Student: How does a small binder hold a surface that is greasy in the middle and charged around the edges? This site has leucines and aromatic rings beside acids and bases, so a side chain that suits one spot may clash with its neighbor. The target is the sporulation lipoprotein YhcN/YlaJ from Psychrobacillus, perhaps only one domain of it.
Target sequence: MKRLLILLTLTLLVTACGSVNENIKAEMHGDVEQVLTTIETSLEMDREPTSEEWETFNEYKEKYDSKLSDGELSDDERLLDTLVEGLISKVDNKQSLDSADKRLKGEIEEIRTFMEKGEY
Starting binder, 63 residues: NDEKDSLRKMMYIIMRIIEYLRFIKRKLKKDGDNEEDKIIIIYIDIILYILYDIFDYLFSALR

The two are predicted to dock like this:
């Protein structure tokens, strides 16, 4: 607990200096698109994601948790990552309702629009 | 346009809190092997789910 609080304080200081950056790296664009496409596939097939699909989500989460912790993400990339992580969380907590699927599809389109324009 | 500026600031504050909780969760998974840490992670996940929902609302409201 004490070591966690110290790390938390140091991380807070680093993230407090985050600058606005409008660019999203091509690597992240590709990684996010893979996640979005994977979610769309499960929605179109009206099923929960497979174990392989969850492995894709978990690999994304581990990669970007690491990049966030290391301060490698721009402000736009942090915002994008937060949207994608939230989307995955909703997939994890999704109930099989048509309105929930429509909401997820709408959020996917919002994320793609953000990646394409880079600002709003 | 003070209302949009206030919403934008709130969205970024929520994002920083989310990033904070994700960092704590990551450290608990690496350092913790006990049942207390597992319980804390469950509570963090519940809080994160709520915060993601608020963040998405704020993001959509600013468009």
């Amino acid at each position: 607990m004490k070591r966690l609080l110290i790390l938390l304080t140091l991380t807070l200081l680093v993230t407090a200096c985050g600058s606005v950056n409008e660019n999203i790296k091509a690597e992240m664009h590709g990684d996010v698109e893979q996640v979005l496409t994977t979610i769309e596939t499960s929605l179109e097939m009206d099923r929960e994601p497979t174990s392989e699909e969850w492995e894709t989500f978990n690999e994304y989460k581990e990669k970007y948790d690491s990049k966030l912790s290391d301060g490698e993400l721009s402000d736009d990339e942090r915002l994008l990552d937060t949207l994608v992580e939230g989307l995955i969380s909703k997939v994890d907590n999704k109930q099989s309702l048509d309105s929930a699927d429509k909401r997820l599809k709408g959020e996917i389109e919002e994320i793609r629009t953000f990646m394409e324009k880079g600002e709003y | 346009n003070d209302e949009k500026d206030s919403l934008r600031k709130m969205m970024y504050i929520i994002m920083r809190i989310i990033e904070y909780l994700r960092f704590i969760k990551r450290k608990l998974k690496k350092d913790g092997d006990n049942e207390e840490d597992k319980i804390i992670i469950i509570y963090i996940d519940i809080i994160l789910y709520i915060l993601y929902d608020i963040f998405d609302y704020l993001f959509s409201a600013l468009r």

Tutor: Two of the binder's helices face the target, and they form our first baseline. Keep in mind that nobody has measured binding here: the structures and the effects of every mutation are all computed by a prediction model.

Student: Trial 1 is Tyr49Phe, on helix 2. The tyrosine packs against the target's Lys90 and Asn93. What does losing its hydroxyl do?

Tutor: The mutation is predicted to be tolerated, with binding about the same, so the baseline stays as it is. Phe49 packs on the same two residues. The likely reason is that the ring makes the contact and the hydroxyl adds little.

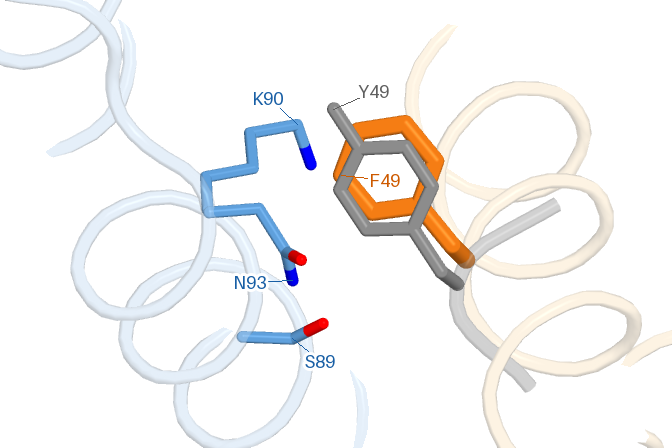
Close-up of Tyr49Phe, with the old side chain in gray, the new one in orange and target residues Ser89, Lys90 and Asn93 in blue. Throughout, dashed lines are the polar contacts of just the one model drawn; some don't hold up in repeat predictions, and the text doesn't count them.

Student: Trial 2 combines Ile18Arg/Tyr52Phe/Phe55Glu. Ile18, on helix 1, only grazes target Thr82. On helix 2, Tyr52 covers Thr82, Glu85, Gly86 and Ser89, while Phe55 sits on Leu79, Thr82 and Leu83.

Tutor: The calculation strongly disfavors this one, and the baseline is kept. The model no longer places the binder with confidence, so there are no new contacts to read. A charged Glu55 facing two leucines is a plausible culprit, but three mutations came together and none can be blamed alone.

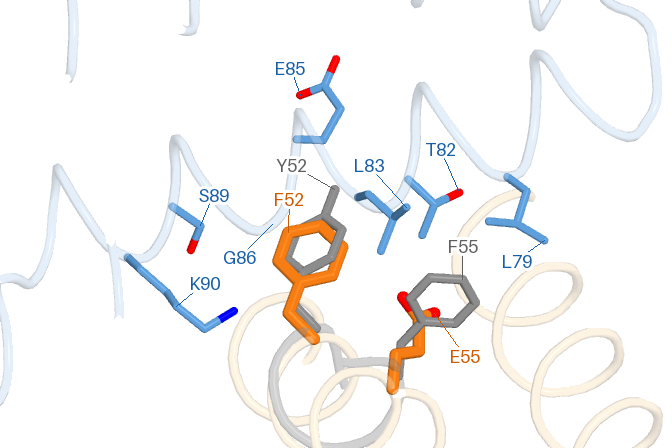
Close-up of Tyr52Phe and Phe55Glu, laid onto the earlier design's pose, near target residues Leu79, Thr82, Leu83 and Glu85.

Student: Trial 3 is Glu19Leu on helix 1. Glu19 packs on the target's Leu68 and forms a salt bridge with its Arg78. Could a greasy side chain do as well?

Tutor: It is inferior by the score, and the baseline stands. Leu19 still packs on Leu68 and also lies against Arg78, but the salt bridge is gone, and the binder's Met15 loses its own contact with Arg78. Probably the lost charge pairing matters more than the added greasy contact.

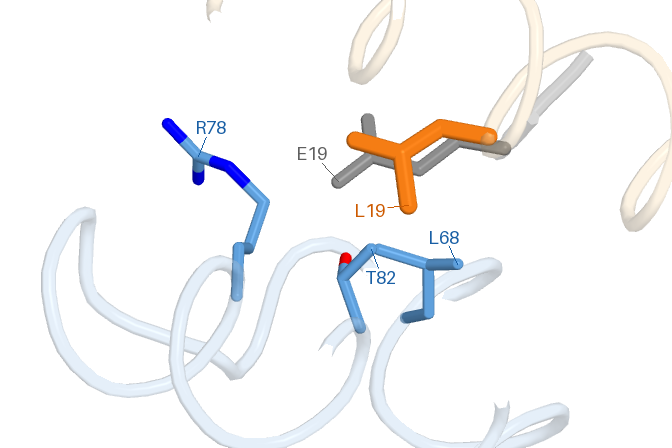
Close-up of Glu19Leu beside target residues Leu68, Arg78 and Thr82.

Student: Trial 4 puts a positive charge at the same place, Glu19Lys, where the glutamate had paired with target Arg78.

Tutor: This mutation is predicted to be highly damaging, so Glu19 remains in the baseline. No reliable placement of the binder survives. The simplest inference is repulsion: a lysine would face an arginine where an acid used to pair with it.

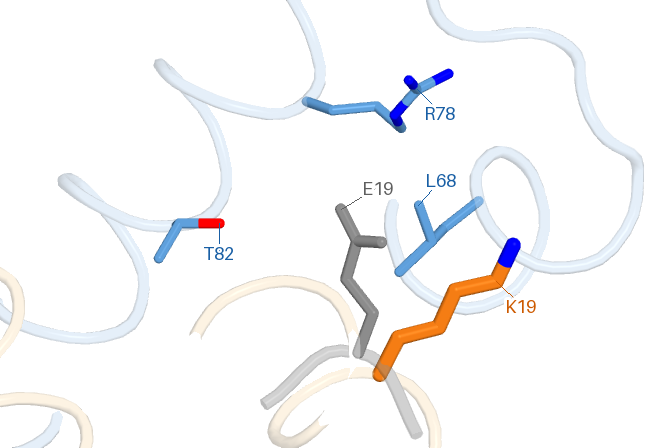
Close-up of Glu19Lys beside target residues Leu68, Arg78 and Thr82.

Student: Trial 5 is Met15His/Glu19Lys/Tyr20His, all on helix 1. Met15 packs on the target's Arg78, Leu79 and Thr82, Glu19 has the contacts we just discussed, and Tyr20 only brushes target Leu8.

Tutor: A large predicted loss, and the baseline does not change. Again the model finds no dependable pose. Lys19 alone gave the same result, so it may account for this one, and the two histidines can't be judged from this trial.

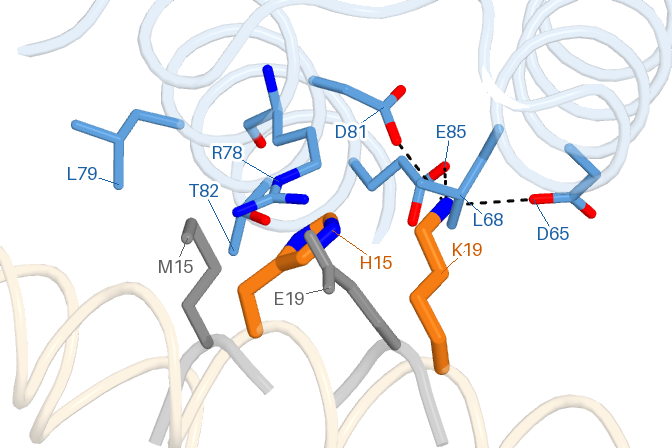
Close-up of Met15His and Glu19Lys near target residues Leu68, Arg78, Leu79 and Thr82.

Student: Trial 6 is Arg22Ser on helix 1. That arginine makes salt bridges with three target acids, Asp65, Asp81 and Glu85, and packs on Glu85.

Tutor: It is predicted to weaken binding severely, so the arginine is kept. Ser22 has no lasting contact and the whole pose shifts. The binder's Arg26 picks up a salt bridge with Asp65, while Tyr12 loses its contact with Leu79. Most likely, a small neutral side chain can't answer that cluster of negative charge.

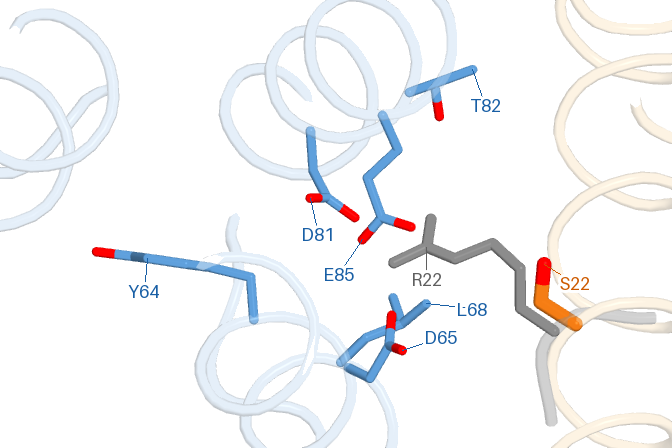
Close-up of Arg22Ser among target residues Asp65, Asp81 and Glu85.

Student: Trial 7 is Arg16Gln. Arg16, on helix 1, only skims the target's Arg78.

Tutor: The score hardly moves, and the baseline keeps Arg16. Gln16 touches Arg78 just as lightly, although Tyr12 again loses Leu79. With so little contact before or after, there was probably little to lose.

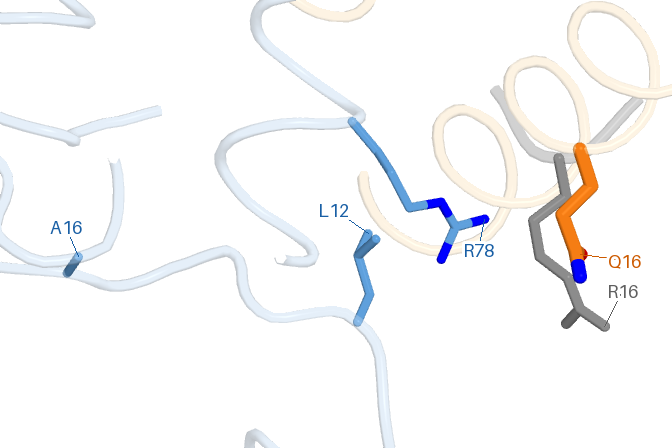
Close-up of Arg16Gln beside target residues Leu12, Ala16 and Arg78.

Student: Trial 8 goes back to position 19 with Glu19Gln, close in size to the glutamate but uncharged. The old residue holds Leu68 and pairs with Arg78.

Tutor: The calculation disfavors it heavily, and Glu19 stays in the baseline. Gln19 keeps the contact with Leu68 but has no salt bridge, and Tyr12 lets go of Leu79. That points to the charge itself as important, though the contacts don't explain why glutamine scores below leucine.

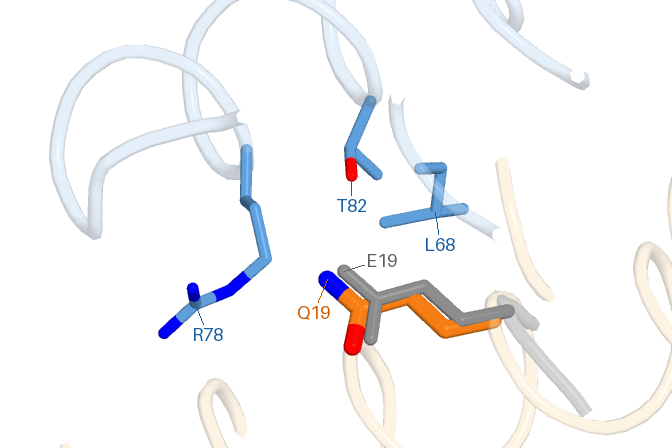
Close-up of Glu19Gln beside target residues Leu68, Arg78 and Thr82.

Student: Trial 9 reverses a charge: Arg22Glu, in place of the arginine that bridges Asp65, Asp81 and Glu85.

Tutor: Binding is predicted to weaken sharply; the baseline holds. Glu22 now sits near Asp65 and Glu85, like charge against like. Arg26 gains a salt bridge with Asp65, but the binder's Asp56 comes close to the target's Glu110, and Tyr12 loses Leu79. Repulsion is the natural inference.

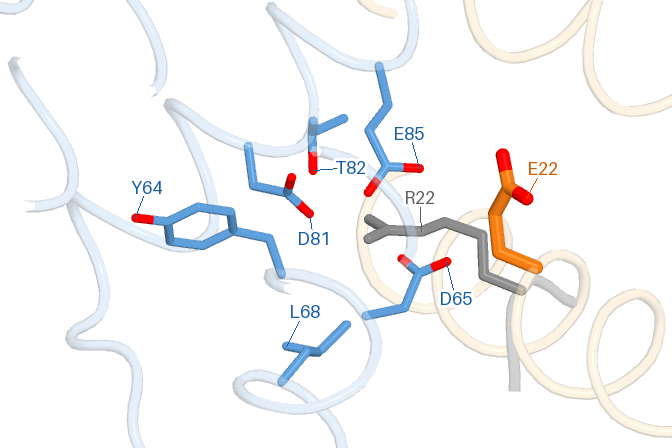
Close-up of Arg22Glu among target residues Asp65, Asp81 and Glu85.

Student: Trial 10 is Arg26Thr, one helical turn further along helix 1. Arg26 packs on target Asp65 and hydrogen-bonds to Ser69.

Tutor: Little changes by the score, so the baseline remains. Thr26 barely reaches Asp65, and the hydrogen bond is gone. Arg22 already pairs with Asp65, which may be why this second arginine can be spared.

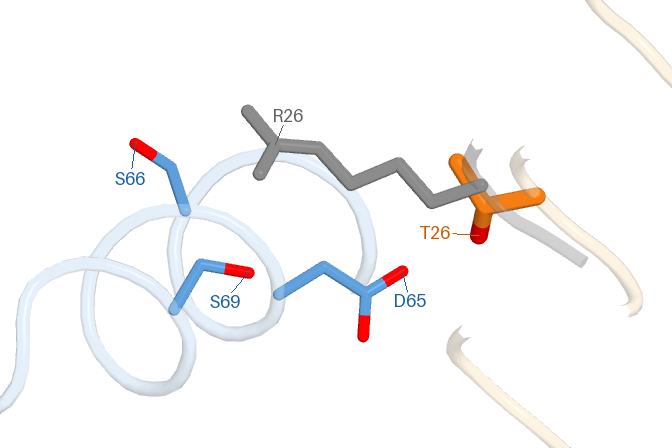
Close-up of Arg26Thr beside target residues Asp65, Ser66 and Ser69.

Student: Trial 11 tries an aromatic at position 19: Glu19Tyr, again replacing the contact with Leu68 and the salt bridge with Arg78.

Tutor: It is far inferior by the score, and the baseline keeps its glutamate. On paper Tyr19 looks busy: it packs on Leu68 and Arg78, and its side chain hydrogen-bonds to Arg78's backbone and to Thr82. Tyr12 loses Leu79, however. The likely lesson is that more contacts do not replace a negative charge facing Arg78.

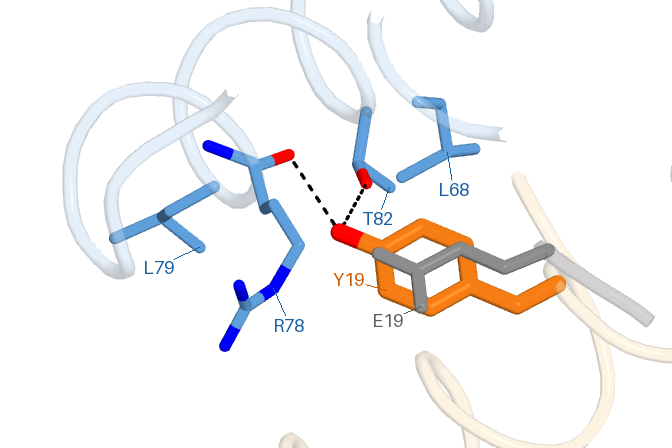
Close-up of Glu19Tyr beside target residues Leu68, Arg78, Leu79 and Thr82.

Student: Trial 12 is Arg16Tyr, at the helix 1 position that only skims Arg78.

Tutor: This mutation is predicted to be advantageous, and it is carried forward: the baseline now has Tyr16. Yet Tyr16 touches Arg78 as lightly as the arginine did, so the contacts don't explain the gain. Removing the positive charge isn't enough of an answer either, since Gln16 did that without benefit.

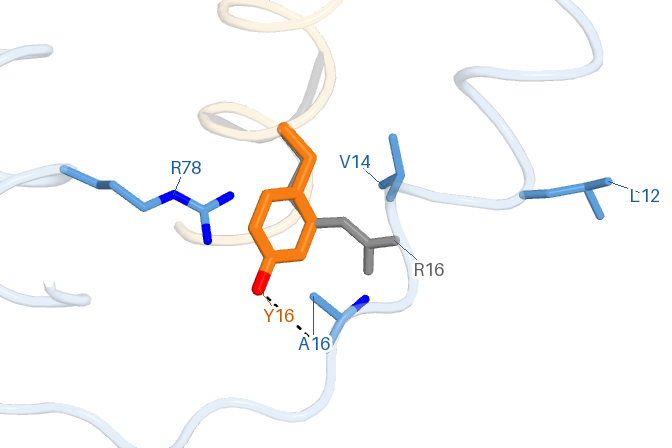
Close-up of Arg16Tyr near target residues Leu12, Val14, Ala16 and Arg78.

Student: Trial 13 is Tyr20Phe/Asp37Ser/Phe55Val on that new baseline. Tyr20, on helix 1, and Asp37, on helix 2, have no steady contact with the target. Phe55 packs on Leu79, Thr82 and Leu83.

Tutor: A predicted loss, so none of the three is kept. Phe20 and Ser37 still touch nothing consistently, and Val55 keeps only Thr82. Phe59 moves onto Leu79, while Tyr12 leaves it. Valine is probably too small to cover both leucines, but the trial doesn't isolate it.

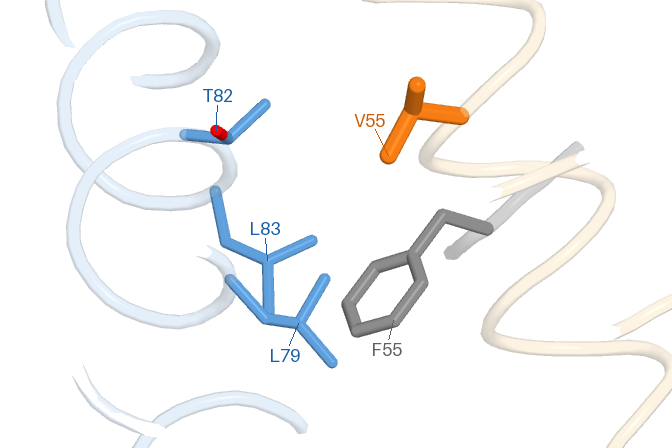
Close-up of Phe55Val beside target residues Leu79, Thr82 and Leu83.

Student: Trial 14 is Ile24Tyr/Arg26Tyr/Phe59Val. Ile24 has no steady contact, Arg26 packs on Asp65, and Phe59, on helix 2, packs on the target's Leu83, Phe114 and Tyr120.

Tutor: The combination is predicted to be very damaging, and the baseline is unchanged. Neither new tyrosine finds a steady contact. Val59 holds Leu83 and Tyr120 but not Phe114, and Phe23 gains Ser69. Lost aromatic surface at 59 may be part of the cause, though the three mutations can't be separated.

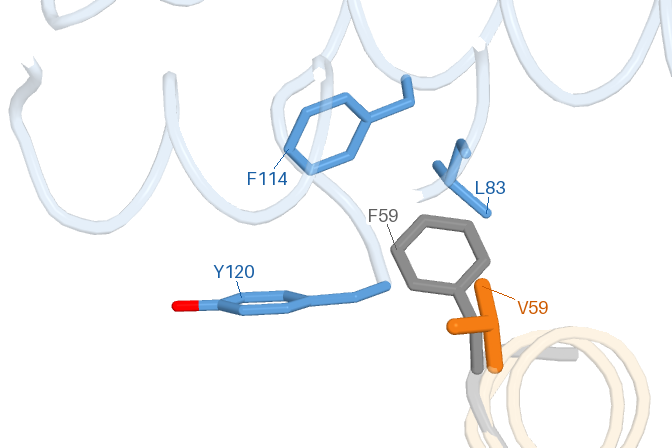
Close-up of Phe59Val beside target residues Leu83, Phe114 and Tyr120.

Student: Trial 15 is Asp56Ser on helix 2. Asp56 forms a salt bridge with the target's Lys90 but also sits close to Glu107, another acid.

Tutor: It comes out roughly even, and Asp56 stays. Ser56 gives up the salt bridge and hydrogen-bonds to Glu107 instead. Perhaps losing an attraction and a repulsion together nearly cancels out.

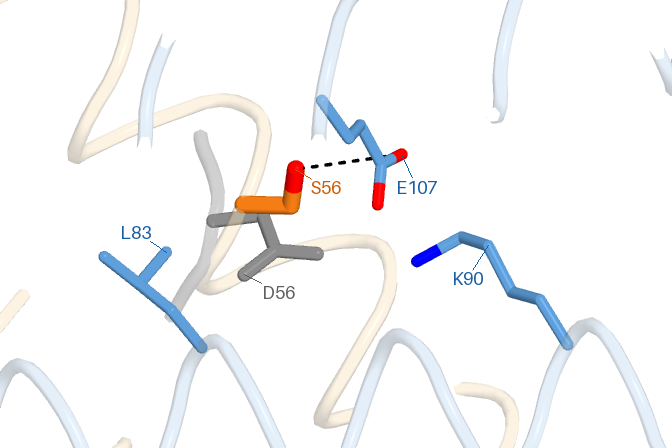
Close-up of Asp56Ser beside target residues Leu83, Lys90 and Glu107.

Student: Trial 16 is Arg63Asn, in the loop at the binder's very end, where the arginine forms a salt bridge with target Glu110.

Tutor: The mutation is tolerated in the prediction, without a clear gain, so the baseline keeps Arg63. Asn63 just grazes Tyr120, and Arg26 now packs on Ser66. A salt bridge at the chain's end may be too loosely held to count for much.

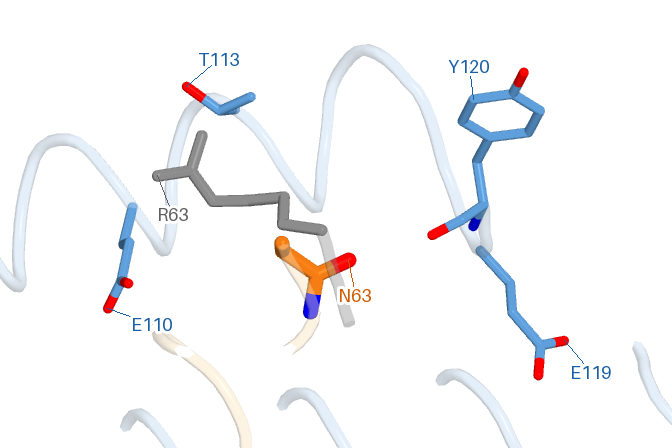
Close-up of Arg63Asn near target residues Glu110, Thr113, Glu119 and Tyr120.

Student: Trial 17 is Arg26Ile/Ile46Glu/Asp53Glu. Arg26 packs on Asp65. On helix 2, Ile46 has no steady contact, and Asp53 forms a salt bridge with the target's Lys90.

Tutor: Together they are predicted to strengthen binding, and all three join Tyr16 in the baseline. Ile26 still packs on Asp65, Glu46 touches nothing steadily, and Glu53 pairs with Arg103 rather than Lys90. Tyr49 also gains Ser89. The longer acid may reach Arg103 more easily, but the gain belongs to the set, not to any one member.

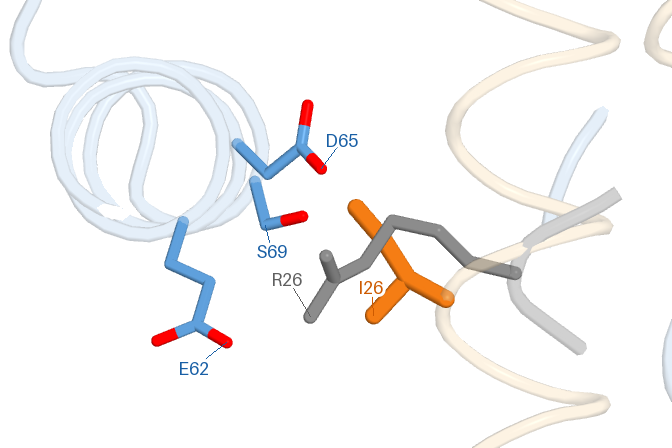
Close-up of Arg26Ile beside target residues Glu62, Asp65 and Ser69.

Student: Trial 18 is Tyr16Trp/Glu19Asp/Tyr49Glu. Tyr16 skims Arg78, Glu19 holds Leu68 and Arg78, and Tyr49 packs on Ser89, Lys90 and Asn93.

Tutor: A steep predicted loss, and the baseline stays. Trp16 packs on Arg78, and Asp19 keeps both the Leu68 contact and the salt bridge. Glu49, though, has only a hydrogen bond to Asn93. The missing aromatic packing at 49 is the most visible loss, so it is the leading suspect, but not a proven one.

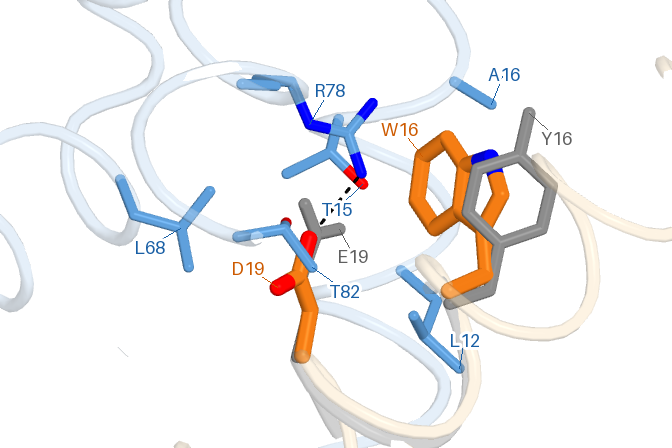
Close-up of Tyr16Trp and Glu19Asp near target residues Leu12, Leu68, Arg78 and Thr82.

Student: Trial 19 is Phe23Leu/Tyr49Phe/Tyr52Lys. Phe23, on helix 1, packs on Ser69; Tyr49 has the contacts just named; Tyr52 packs on Thr82, Glu85, Gly86 and Ser89.

Tutor: The set is disfavored by the calculation, and the baseline is retained. Leu23 packs on Leu68 and Ser69, and Arg22 also gains Leu68. Phe49 keeps Ser89 and Asn93 but not Lys90, while Lys52 holds only Glu85 and Gly86. Losing the ring at 52 may well cost the most, since Tyr49Phe alone was neutral in the starting design.

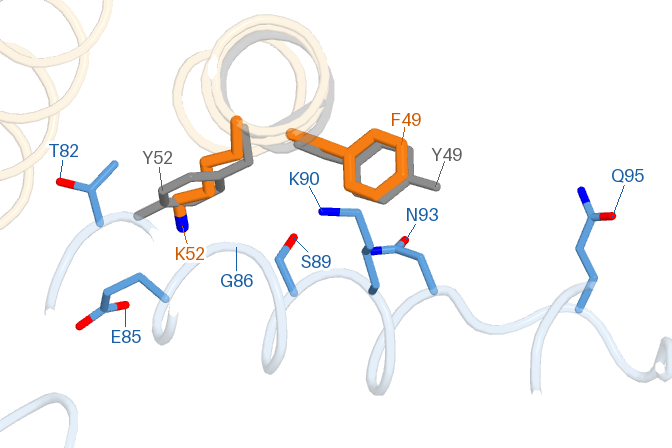
Close-up of Tyr49Phe and Tyr52Lys near target residues Thr82, Glu85, Gly86, Ser89 and Asn93.

Student: So which design ends up on top?

Tutor: The baseline from trial 17, which is the start plus Arg16Tyr/Arg26Ile/Ile46Glu/Asp53Glu. It is predicted to bind far better than the start, and its modelled interface is confident.
Final binder sequence: NDEKDSLRKMMYIIMYIIEYLRFIKIKLKKDGDNEEDKIIIIYIDEILYILYEIFDYLFSALR

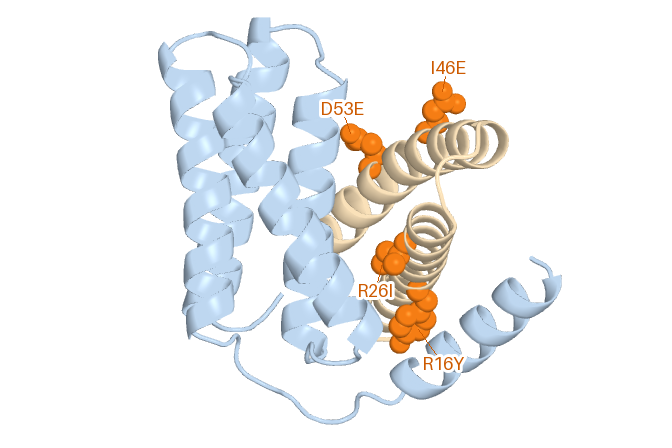
The whole final complex, with the target in pale blue, the binder in pale orange and the side chains that differ from the start as orange spheres.

Student: What does this target want from a binder, then?

Tutor: Above all, the predictions favor matching its charges. Position 19 needs an acid facing Arg78: leucine, glutamine, tyrosine and lysine all score worse, and aspartate keeps the contacts but was never tested alone. Position 22 needs a positive charge among Asp65, Asp81 and Glu85, since both serine and glutamate there are heavily penalized.

Between those charges, the greasy strip seems to want large side chains. Phe55 covers Leu79 and Leu83, Phe59 covers Leu83, Phe114 and Tyr120, and Tyr52 lies along Thr82 to Ser89. Every trial that changed one of them scored worse or far worse, but always alongside other mutations, so that advice is less certain. At 49 an aromatic ring looks sufficient, with or without the hydroxyl.

Positions 26, 56 and 63 are more forgiving, at least for the single swaps tried. Tyrosine at 16 is favored for reasons the contacts don't show, and the benefit of Ile26, Glu46 and Glu53 is known only for the three together. What to avoid is clearer: like charges facing each other, a neutral residue where a salt bridge anchors helix 1, and judging a mutation by its number of contacts, as Tyr19 shows.